The target was a DUF488 family protein from Variovorax.

Target sequence: MRAAVHSLISRSYPTRVSRRPRLKYAAGTLLVKRARDSISDDDGLRILVDRRWPAGMTKQRVGADLWLREAGPSIALQRWRCRLHTSSGWESFCRKYRAELAEHEDLLCLLDDLLCRSRLTLLFDASDASHNGAVVLRDVLNERRGRAEALWRSDA

Starting minibinder sequence: MSEEKEVTLELTEEERAVYGHYFLDEGKFVSEDYLFLLKIEILVFSYFEKKEKEGLPPDYDPDDEEDVKEFNKYVKSIKKKLEKLLEEAEE

All structures and binding outcomes described here were computed, and none was tested by experiment.

The first mutant combined D to L at position 33 with Y to W at position 60. In the starting design, which served as the baseline, binder D33 hydrogen-bonded to the backbone of target L23, and binder Y60 rested against target A4 and V5. By the model, the mutant was far less likely to bind. It could not be placed reliably on the target. Leucine cannot make the aspartate's hydrogen bond and tryptophan needs more room than tyrosine, so either loop substitution could have been responsible.

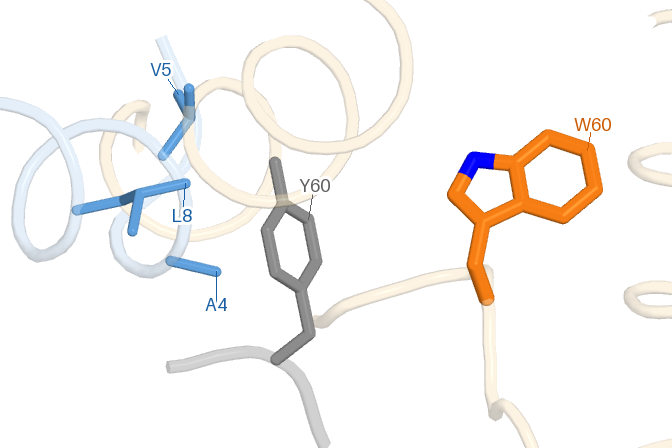
Y to W at position 60, overlaid on the baseline pose near target A4, V5 and L8, with the old side chain gray, the new one orange and target residues blue, as in all close-ups. The close-ups each come from a single predicted structure, whose polar contacts are dashed; a bond that most other predictions lack is treated as absent in the text.

D to V at position 33 was then tested alone, replacing the same hydrogen-bonding partner of target L23. The calculation strongly disfavored it and gave no dependable complex. Both hydrophobic replacements at this site had thus accompanied a large loss, suggesting that the starting pose relied on the polar aspartate.

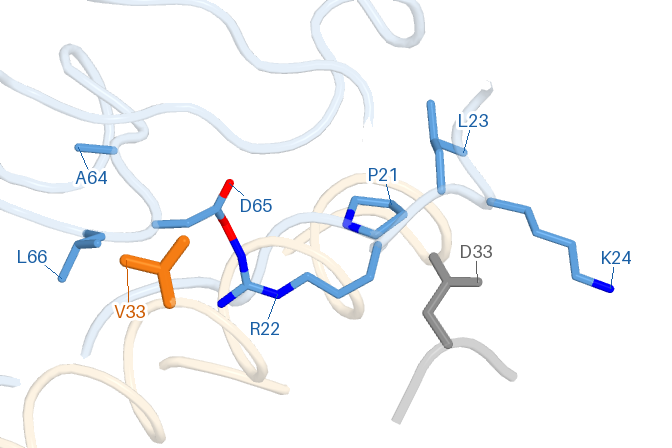
D to V at position 33, overlaid on the baseline pose near target P21 to K24 and A64 to L66.

The next mutant carried E to D at position 14 and F to L at position 36. Binder E14, in the first helix, touched target M1 and V5, while binder F36, in the third, lay against target Y25 and S118. The modelled interaction got stronger, and the mutant became the baseline. The binder shifted: D14 had no persistent partner, L36 met target L23 and R117, and the backbone of binder G55 gained a hydrogen bond to target E70. Binder A17 lost target L8 and I9, and binder I40 lost target R117. The smaller side chains may have allowed a better overall seating, although their effects were not separated.

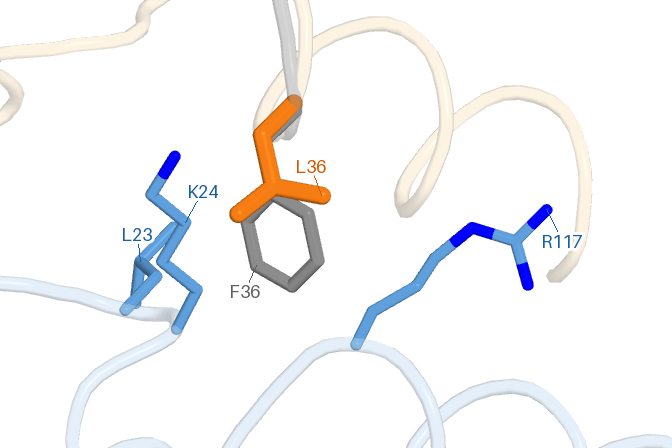
F to L at position 36, with the previous binder overlaid on the new pose, near target L23, K24 and R117.

E to M at position 13 was paired with V to M at position 44. In the shifted baseline, binder E13 made no lasting contact and binder V44 touched target L66. This mutant was expected to be a much weaker binder, and its position on the target was unresolved. A long methionine may have crowded the space filled by the compact valine, but the loss of charge at position 13 could also have mattered.

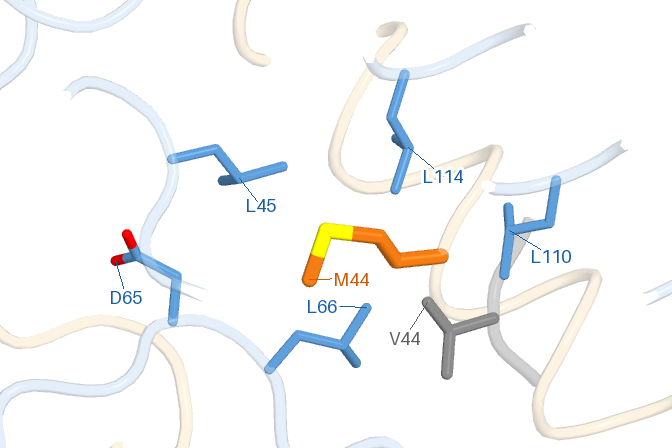
V to M at position 44, near target L45, D65, L66, L110 and L114.

Another mutant joined E to L at position 4 with L to E at position 38. Binder E4 only grazed target R16, and binder L38 had no regular partner on the target. The modelled interaction got much weaker, with no credible bound arrangement. Such sparse contacts did not explain the result, though removing an acid near an arginine or charging a hydrophobic helix position might each have been costly.

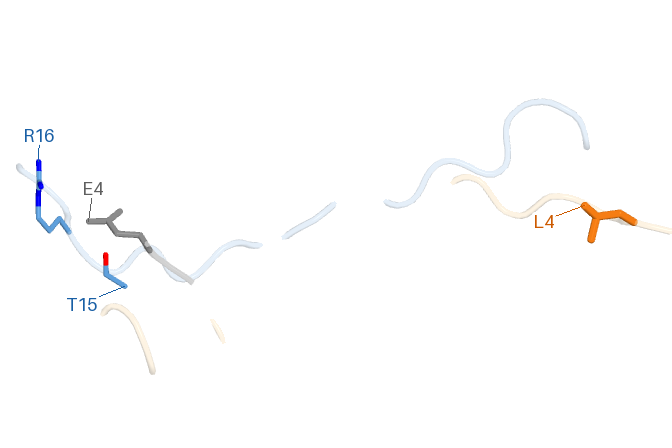
E to L at position 4, overlaid on the baseline pose near target T15 and R16.

R to Y at position 16 replaced a binder arginine in the first helix that brushed target I9. The calculation favored this substitution, and it was carried forward. Binder Y16 sat against target I9, and the pose shifted again. Binder T8, L9 and E26 gained contacts with target S12, Y13 and K59, respectively, while binder L24 lost target K59. An aromatic ring probably suited the hydrophobic isoleucine better than a charged side chain did, and may have helped settle the binder's strand beside the target's.

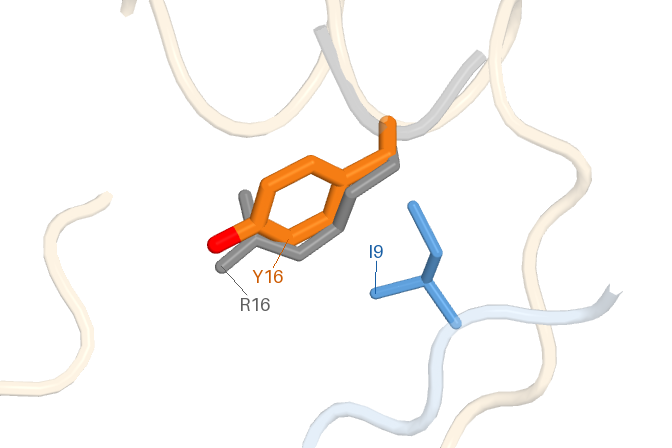
R to Y at position 16, beside target I9.

L to F at position 9 was tested with F to T at position 29. Binder L9, in the strand, formed a backbone hydrogen bond with target R11 and leaned on target R11 and Y13. Binder F29 lightly touched target R20, R22 and D65. The model rated the mutant far less likely to bind and found no trustworthy placement. Phenylalanine may have fitted poorly beside the paired strands, or threonine may have removed useful bulk from the second helix.

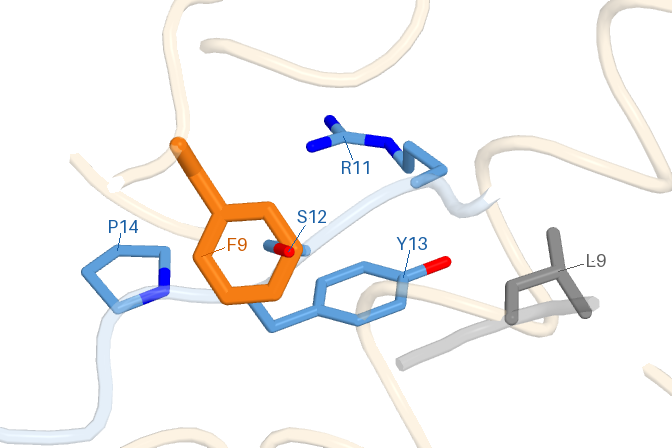
L to F at position 9, overlaid on the baseline pose near target R11, S12, Y13 and P14.

V to T at position 30 altered a binder residue in marginal contact with target R22, G44, L45 and D65. A much weaker binder was predicted, without a well-defined complex. Because threonine is close to valine in size and shape, the added hydroxyl was the likely cause. The light contacts alone did not account for so large an effect.

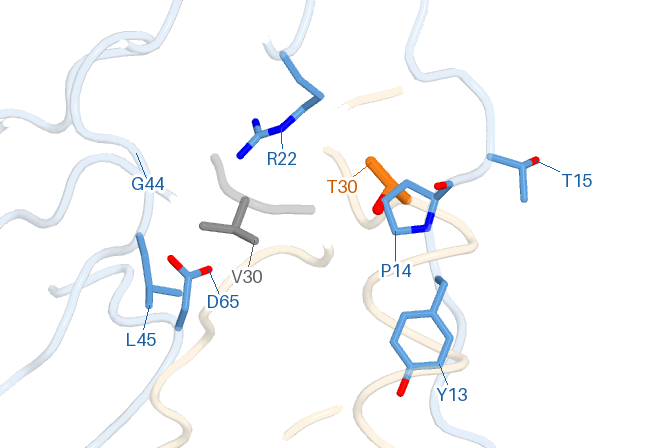
V to T at position 30, overlaid on the baseline pose near target Y13, P14, R22, G44, L45 and D65.

L to F at position 36, a reversion, was combined with K to Q at position 51. Binder L36 lay against target R117, and binder K51 formed a salt bridge with target D106. The pair was disfavored by the calculation. F36 reached target L23, R117 and S118, while Q51 retained a hydrogen bond to target D106. Elsewhere, binder E10 and L43 gained target S10 and L110, respectively, and binder L9 lost target Y13. Giving up the charge pair may have outweighed the broader packing, but the restored phenylalanine could itself have been unfavorable.

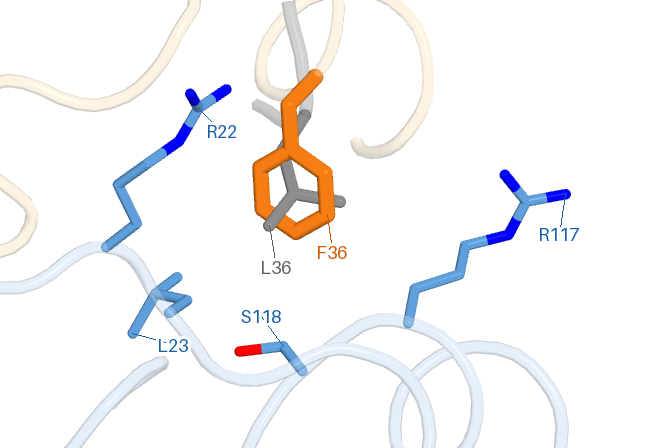
L to F at position 36, near target R22, L23, R117 and S118.

K to M at position 28 changed a residue of the binder's second helix that had no consistent target contact. By the model, binding became far less likely, and no reliable pose emerged. The baseline contacts offered no explanation, although the lysine's charge may have complemented nearby target D41 and D65.

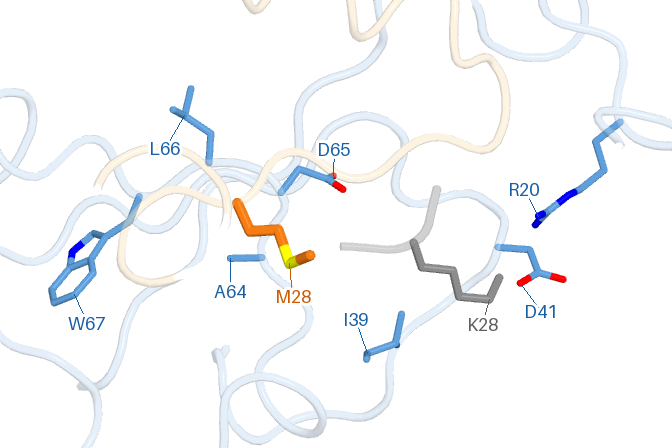
K to M at position 28, overlaid on the baseline pose near target R20, I39, D41 and A64 to W67.

The following mutant carried L to F at position 24 and D to E at position 25, both in a binder loop. Binder L24 touched target W53 and A64 and shared a backbone hydrogen bond with target D65, while binder D25 scarcely reached target R11. The mutant was expected to be a stronger binder and became the baseline. F24 kept the leucine's contacts and added target K59 and W67, and E25 formed a salt bridge with target R11. Binder K28 also gained target I39, and binder F29 gained target L45 and a backbone hydrogen bond to target D65. The larger ring plausibly filled the tryptophan-lined site better, and the longer acid reached the arginine, but neither was tested alone.

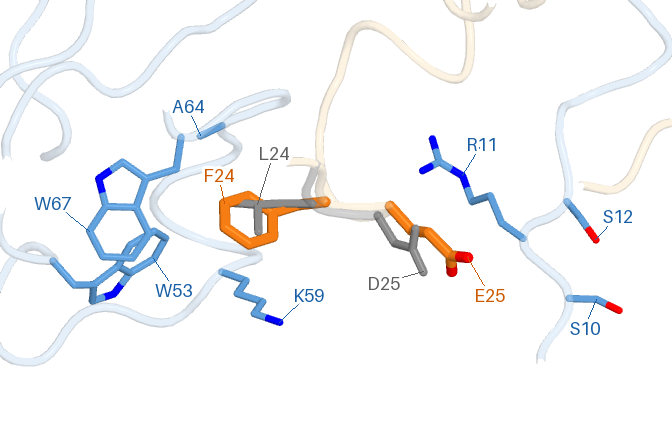
L to F at position 24 and D to E at position 25, near target R11, W53, K59, A64 and W67.

D to S at position 14 was paired with L to Q at position 43. Binder D14 had no stable partner, whereas binder L43 nestled against target L114 and R117. The modelled interaction weakened sharply, leaving the binder's placement uncertain. A polar amide would be a poor match for leucine and the aliphatic stem of arginine, though a contribution from the serine could not be excluded.

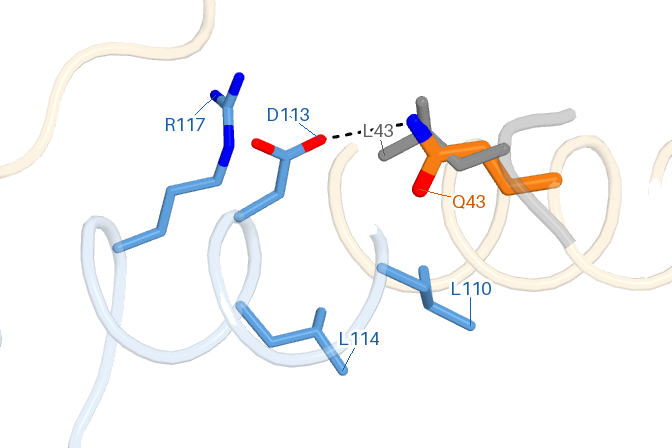
L to Q at position 43, near target L110, D113, L114 and R117.

E to Q at position 13 came with E to D at position 26. Binder E13 now rested on target I9, and binder E26 lay along target K59 and Q60, hydrogen-bonding to the latter. The model found this mutant less likely to bind. Q13 only skimmed target S7 and I9, and D26 kept the hydrogen bond but lost the packing. Binder E32 gained a contact with target P21. Looser contact at either substituted site could have explained the decline.

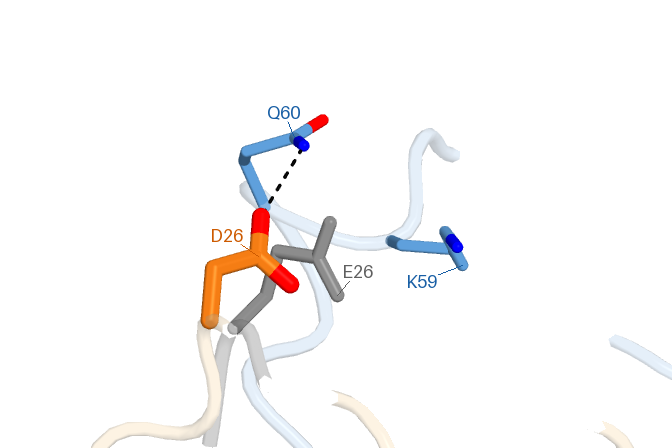
E to D at position 26, beside target K59 and Q60.

I to K at position 40 and V to Y at position 44 were introduced together in the third helix. Binder I40 contacted target L45 and L114, and binder V44 contacted target L110. The calculation heavily disfavored the mutant. It adopted a different pose, with K40 against target L110 and Y44 against target L114 and R117, hydrogen-bonded to target D113. The leucine-rich surface probably could not accommodate the charge, the bulky ring or both in the original orientation.

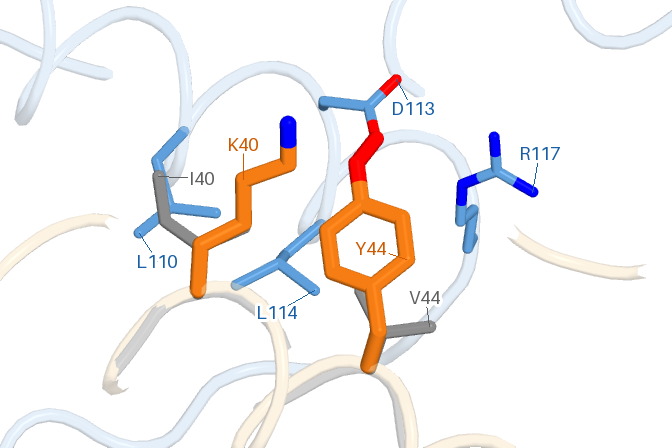
I to K at position 40 and V to Y at position 44, with the previous binder overlaid on the new pose, near target L110, D113, L114 and R117.

L to V at position 9 was combined with H to I at position 21. Binder L9 paired with the backbone of target R11 and touched target R11 and Y13. Binder H21 lay against target R69, hydrogen-bonding to it through both backbone and side chain. The modelled interaction became much weaker. V9 preserved the contacts with target R11 but lost target Y13, and I21 made only glancing contact with target W67 and R69. The lost hydrogen bonds, the shorter reach of valine or both were the likely cause.

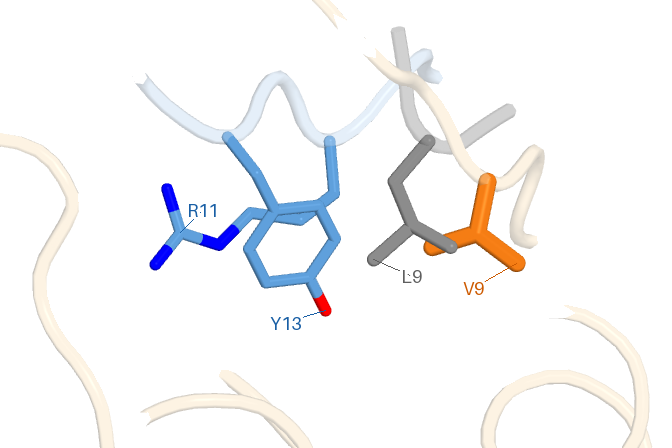
L to V at position 9, beside target R11 and Y13.

The best design overall therefore carried E to D at position 14, R to Y at position 16, L to F at position 24, D to E at position 25 and F to L at position 36. It had a confidently predicted interface and, by the model, was far more likely to bind than the starting design.

Final minibinder sequence: MSEEKEVTLELTEDEYAVYGHYFFEEGKFVSEDYLLLLKIEILVFSYFEKKEKEGLPPDYDPDDEEDVKEFNKYVKSIKKKLEKLLEEAEE

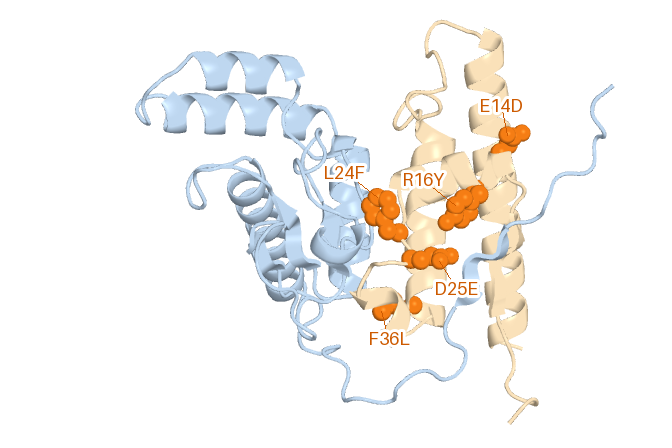
The whole final complex, with the target pale blue, the binder pale orange and side chains that differ from the start shown as orange spheres.

The predictions favored a binder that paired its backbone with the target at two sites: binder V7, L9 and L11 along target I9 to Y13, and binder Y22 and F24 with target W67 and D65. They favored aromatic side chains at binder position 16, against target I9, and position 24, between target W53 and W67. Aliphatic residues suited the rest of the nonpolar interface, with leucine at binder position 9 against target Y13, valine at 30 against target P14, and binder L36, I40, L43 and V44 over target L45, L110, L114 and R117. The preferred polar partners were binder E25 for target R11, E26 for target K59 and Q60, H21 for target R69, K28 for target D41 and K51 for target D106.

The calculations argued against threonine at binder position 30, methionine at 28 and, in the starting pose, hydrophobic residues at 33. With less certainty, because those substitutions came in pairs, they also disfavored resizing binder L9, replacing binder H21, shortening binder E26, neutralizing binder K51, and placing polar or bulky side chains at binder positions 40, 43 and 44.